The target is a cobalamin B12-binding domain-containing protein from Longicatena.

Target sequence: FNTFPVYPLSAKPLILLAFCRYRYHTSLLIGPELLKHNVETKGIIVLGTVKTDLHDIGKNLVGLMLKSKGFEVIDLGVDVAPEKFVEAVKTYQPDYVCMSALLTTSMPSMKQTVEALIAAGLRDSVKICVGGAPVTLAYCQQIGADIYEPDAITLAQRLLDLSS

Starting nanobody, numbered sequentially along the chain: QVQLVESGGGLVQAGGSLRLSCAASGLTFSSYIYGWFRQAPGKEREFVAAISRPGAATYADSVKGRFTISRDNSKNTQYLQMNSLKPEDTAVYYCAAGNRGLRYDEEEYDYWGQGTQVTVSS

Every structure and every verdict on binding here comes from computation, and none from an experiment.

The first round makes two substitutions in the binder, Ser52Ala + Leu102Met. Ser52, in the CDR2 loop, only grazes the target's Asp95, while Leu102, in CDR3, rests against the target's Gln93. The modelled interaction gets much weaker, and the variant has no reliable placement on the target. With no new contacts to inspect, the blame cannot be assigned to either change. The starting design remains the parent, the best design so far and the basis for the next round.

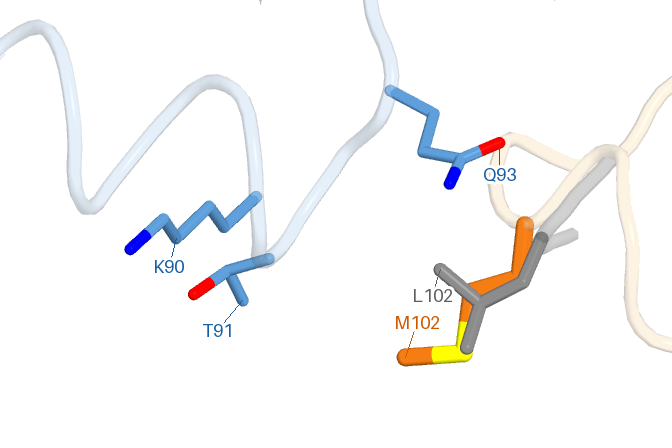
Leu102Met is overlaid on the parent's pose near target Lys90, Thr91 and Gln93, with the old side chain in gray, the new one in orange and target residues in blue. Throughout, dashed lines are the polar contacts of just the one model drawn; the discussion ignores those that don't recur across predictions.

Round two tries Ala56Phe in CDR2, where the alanine's methyl group sits against the target's Ser125 and Val126. This is predicted to be very harmful. The ring lies against target Asp124, Val126 and Lys127, and the binder shifts. In CDR1, Thr28 and Ser31 gain hydrogen bonds to the target's Glu40 and Thr41, but CDR3's Asn99 and Arg100 lose contacts with that same stretch. The ring probably needs more room than the original pose allows.

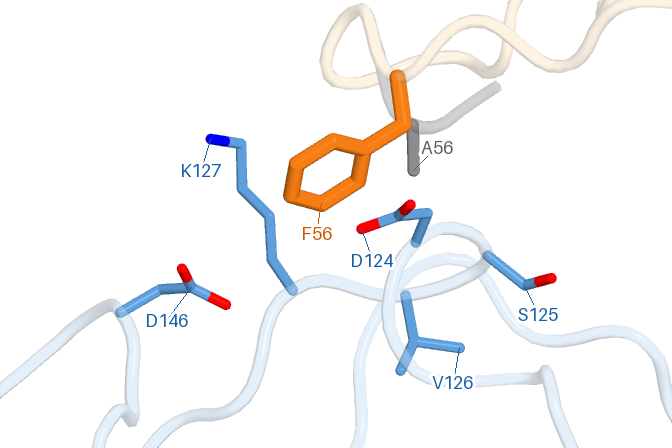
Ala56Phe is shown beside target Asp124, Ser125, Val126 and Lys127.

Next door, Ala57Leu changes a binder residue whose backbone hydrogen bonds to the backbone of target Asp124. The modelled interaction becomes far weaker, and no dependable pose emerges. Leucine has the same backbone groups as alanine, so the trouble presumably lies in accommodating its longer side chain.

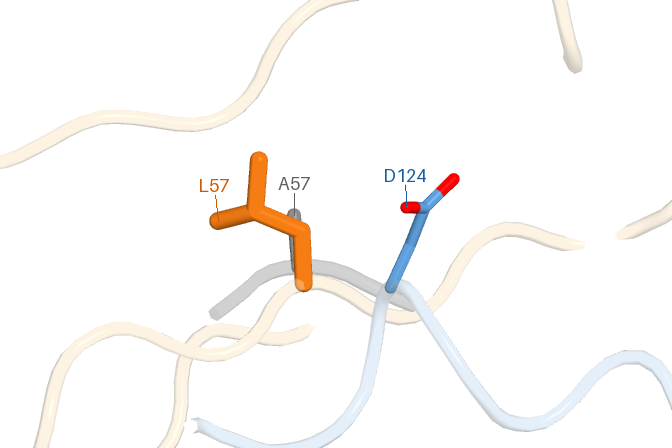
Ala57Leu is laid onto the parent's pose next to target Asp124.

Round four combines Pro54Asn + Asp110Glu. The binder's Pro54 nestles against target Asp95, Tyr96 and Lys127, whereas Asp110 in CDR3 makes no lasting contact. The pair is predicted to do considerable harm. Asn54 hydrogen bonds to the Asp95 backbone and still meets Lys127, but no longer Tyr96, and Glu110 stays out of contact. The pose moves, separating binder Ala56 from target Val126 and loosening binder Tyr104 from target Gln93. Losing proline's rigid, snug ring is a plausible cause, though neither substitution is tested alone.

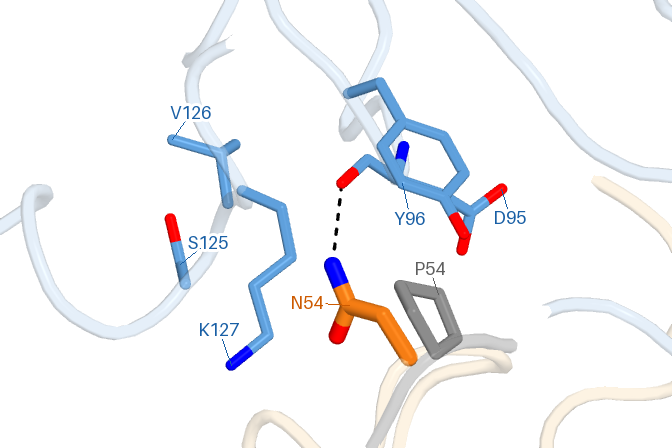
Pro54Asn appears with target Asp95, Tyr96 and Lys127.

Ala56Tyr returns to the binder alanine that lies against target Ser125 and Val126. The result is a much weaker modelled interaction. Tyrosine contacts target Asp124 and Ser125, and binder Thr28 gains a hydrogen bond to target Glu40. As with phenylalanine, binder Asn99 lets go of target Glu40 and Thr41, and binder Arg100 comes away from Thr41. A hydroxyl does not rescue the ring, which points to bulk as the problem.

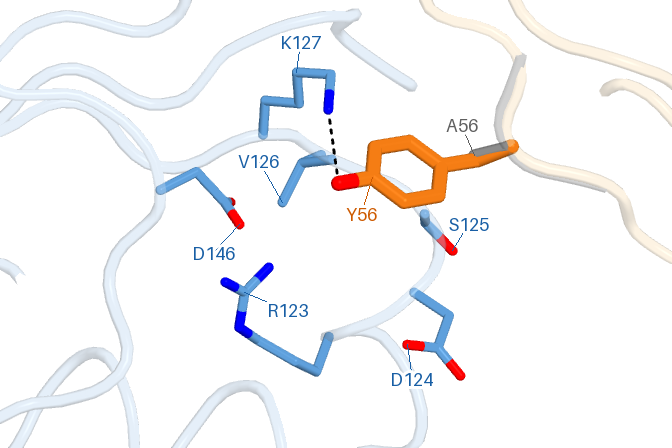
Ala56Tyr is shown near target Asp124, Ser125 and Val126, with the parent laid onto the variant's pose.

Round six, Ala56Gly, removes the methyl group that touches target Ser125 and Val126. The modelled interaction gets stronger. The pose adjusts, leaving Gly56 in only faint contact with target Asp124, Ser125 and Lys127. No substantial new contact explains the gain, but glycine's small size and flexible backbone may let CDR2 settle more comfortably. This variant becomes the parent.

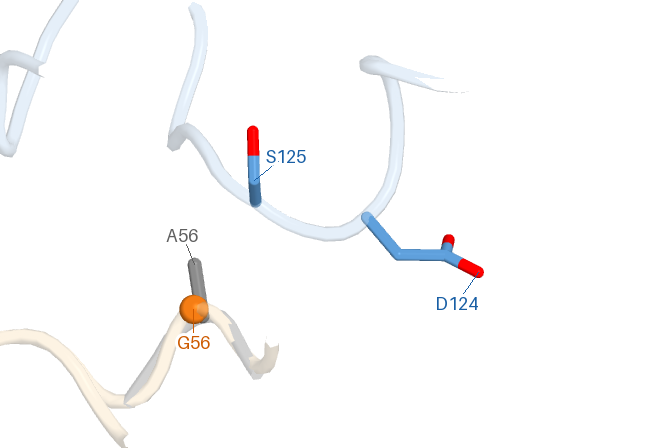
Ala56Gly is shown by target Asp124 and Ser125, with the earlier binder laid onto the new pose.

Gly55Phe alters the neighboring CDR2 residue, which just brushes the target's Lys127. The substitution is predicted to be highly harmful, and the binder cannot be placed with confidence. There may be no space for a ring here, or the loop may need a backbone shape that glycine adopts easily.

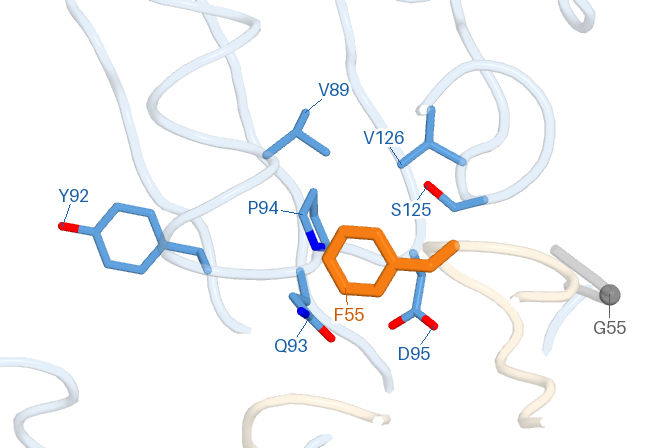
Gly55Phe is overlaid on the parent's pose among target Gln93, Pro94, Asp95, Ser125 and Val126.

In round eight, Leu102Arg puts a positive charge on the CDR3 residue that leans on target Gln93. The modelled interaction is essentially unchanged, so the parent keeps its leucine. Arginine leans on Gln93 too, suggesting that the hydrocarbon part of its side chain can do the same job.

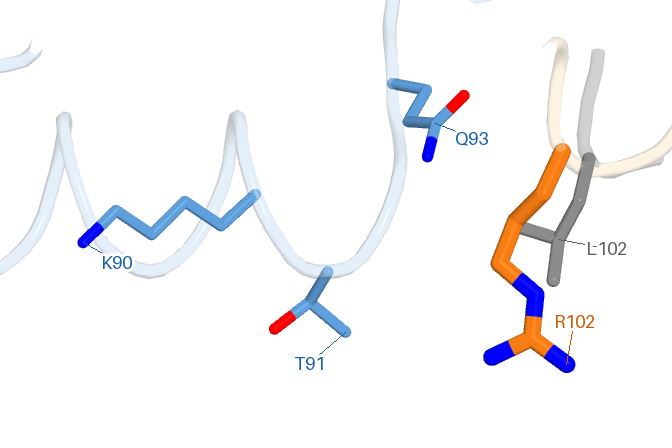
Leu102Arg appears alongside target Lys90, Thr91 and Gln93.

Ser31Asp moves to CDR1, where the serine lightly touches target Glu40, Thr41 and Lys42. It is predicted to be harmless but no help, and is not kept. The aspartate lies against Lys42 and forms a salt bridge with it, yet also sits near the negatively charged Glu40. Attraction and repulsion may roughly cancel.

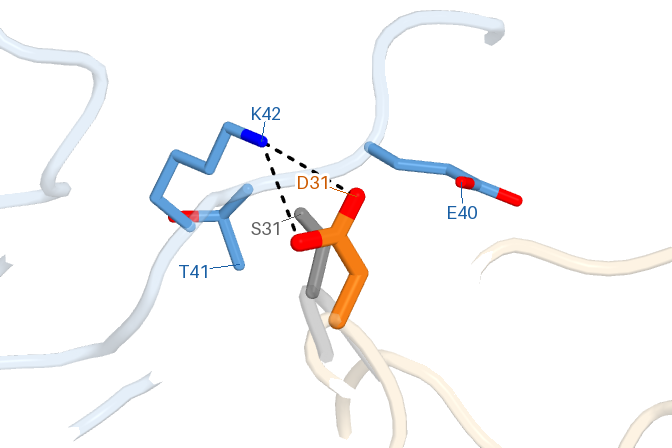
Ser31Asp is shown with target Glu40, Thr41 and Lys42.

Round ten is Glu107Ala, at a CDR3 glutamate in marginal contact with target Arg21. The modelled interaction holds about level, and the parent stays. Alanine makes no persistent contact, so the glutamate was probably contributing little despite the opposite charge nearby.

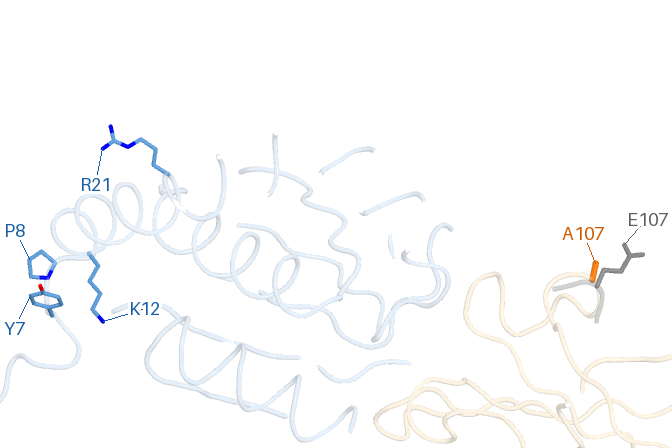
Glu107Ala is drawn with target Tyr7, Pro8, Lys12 and Arg21.

Ser30Leu + Gly56Gln changes two binder loops at once. Ser30 hydrogen bonds to the backbone of target Ser163 and rests against Ser164, while Gly56 skims target Asp124, Ser125 and Lys127. Together they make the modelled interaction much weaker. Leu30 touches both target serines but loses the hydrogen bond. Gln56 lies along target residues 124 to 127 and hydrogen bonds to the backbones of Asp124 and Val126, but the pose shifts and binder Ala57 loses its backbone bond to Asp124. Crowding at position 56 would fit the earlier rounds, although this pair cannot isolate it.

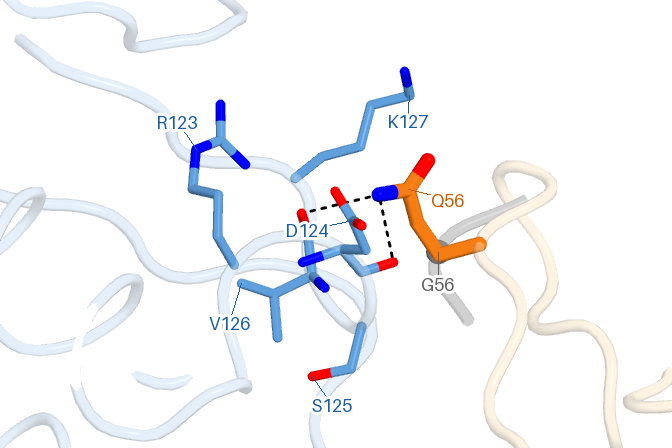
Gly56Gln is shown against the target stretch from Arg123 to Lys127.

Round twelve, Ser30Gly, removes the binder side chain that engages target Ser163 and Ser164. The change is predicted to be harmless, with no gain to carry forward. Glycine keeps only a glancing contact with those residues, which suggests that the serine's hydrogen bond near the end of the target chain is dispensable.

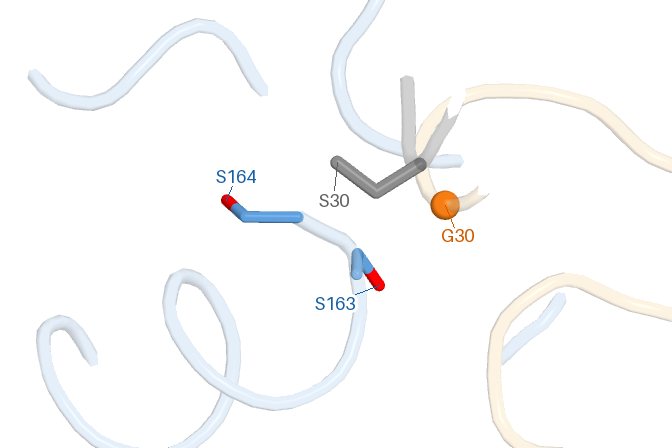
Ser30Gly appears beside target Ser163 and Ser164.

Next comes Ala57Thr + Tyr104Asp. The binder's Ala57 makes the backbone-to-backbone hydrogen bond with target Asp124, and in this parent its Tyr104 hardly reaches target Gln93. The combination is predicted to be helpful and becomes the new parent, with Gly56 retained. Thr57 keeps the backbone bond and Asp104 remains at the fringe of Gln93, so the contacts do not explain the gain. Threonine, shorter than leucine and branched close to the backbone, might steady an extended strand, but either substitution could be responsible.

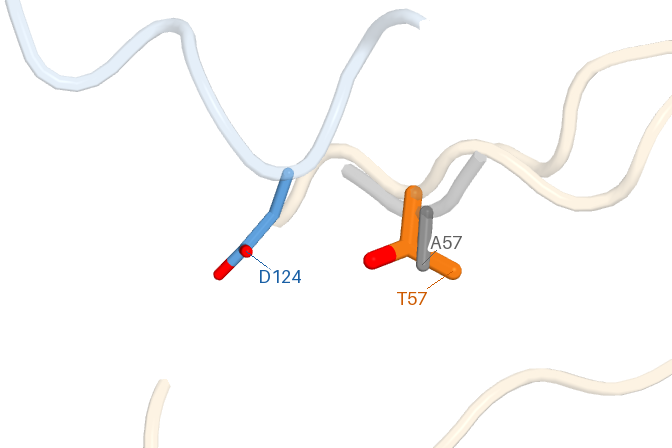
Ala57Thr is shown next to target Asp124.

Ser52Trp replaces a CDR2 serine that now lightly contacts target Asp95 and Ser125. The modelled interaction weakens sharply, leaving no trustworthy pose. Tryptophan may simply be too large. Since the variant carrying the small Ala52 also fared badly, albeit with a second substitution, the serine's hydroxyl may also help shape the loop.

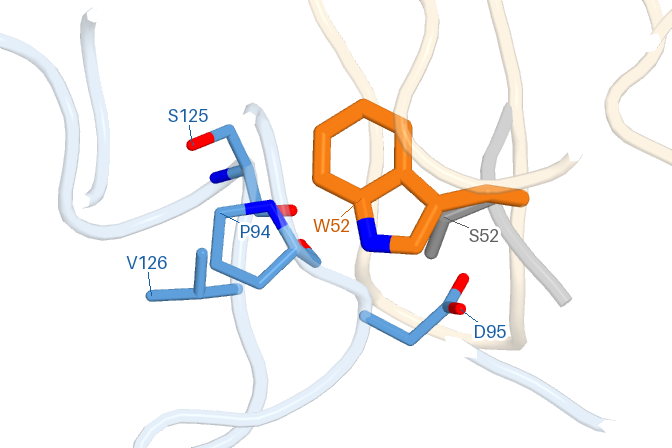
Ser52Trp is laid onto the parent's pose near target Pro94, Asp95, Ser125 and Val126.

Round fifteen tries Thr58Lys, at a CDR2 residue that only just meets target Ser125. The predicted effect is neutral, and the parent stands. Lysine finds no steady partner, and the pose shifts. Binder Thr28 and Ser31 pick up contacts with target Glu40, while binder Asn99 loses its hold on Glu40 and Thr41, and binder Arg100 loses its hydrogen bond to target Val39. The CDR1 gains may offset the CDR3 losses. That also suggests the similar losses with Phe56 and Tyr56 were not the whole explanation for those results.

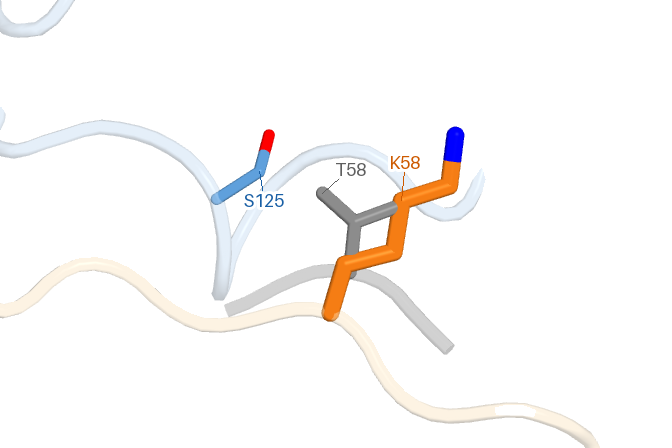
Thr58Lys is drawn with target Ser125.

The best design overall carries Ala56Gly + Ala57Thr + Tyr104Asp. Its modelled interaction is much stronger than the starting nanobody's, and its interface is predicted with confidence.

Final sequence: QVQLVESGGGLVQAGGSLRLSCAASGLTFSSYIYGWFRQAPGKEREFVAAISRPGGTTYADSVKGRFTISRDNSKNTQYLQMNSLKPEDTAVYYCAAGNRGLRDDEEEYDYWGQGTQVTVSS

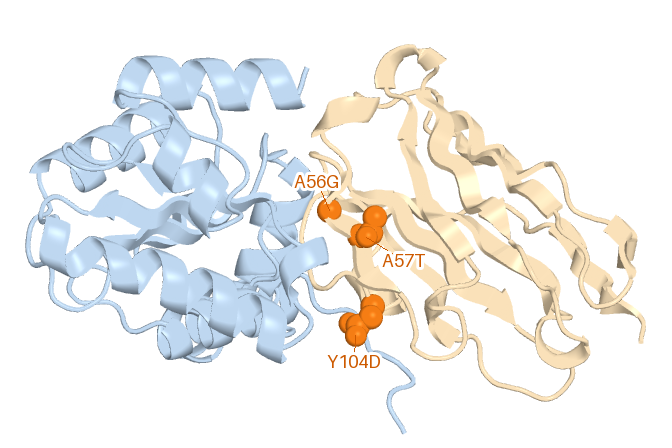
The whole final complex shows the target in pale blue and the binder in pale orange, with orange spheres marking Ala56Gly, Ala57Thr and Tyr104Asp.

For this target, the predictions favor a largely polar interface that pairs with acidic side chains and exposed backbone. The binder's Arg53 and Arg100 form salt bridges with target Asp95 and Glu72, respectively. Binder Tyr32 and Asn99 supply hydrogen bonds at target Glu40 and Thr41, and binder Arg103 bonds to the backbone of target Gln93, Pro94 and Ser125. None of these binder residues was varied, so the case for keeping them rests on their modelled contacts.

The clearest preference is for a compact CDR2: serine at 52, proline at 54, glycine at 55 and 56, and alanine or threonine at 57, with its backbone bond to target Asp124 intact. The evidence for Pro54, Thr57 and CDR3's Asp104 comes only from paired substitutions. Binder position 102 accepts leucine or arginine against target Gln93, and positions 30, 31, 58 and 107 each tolerate the single substitution tried without benefiting. The thing to avoid is bulk at 52, 55, 56 or 57, where every variant with a large side chain has a much weaker modelled interaction, even when that side chain makes new contacts of its own.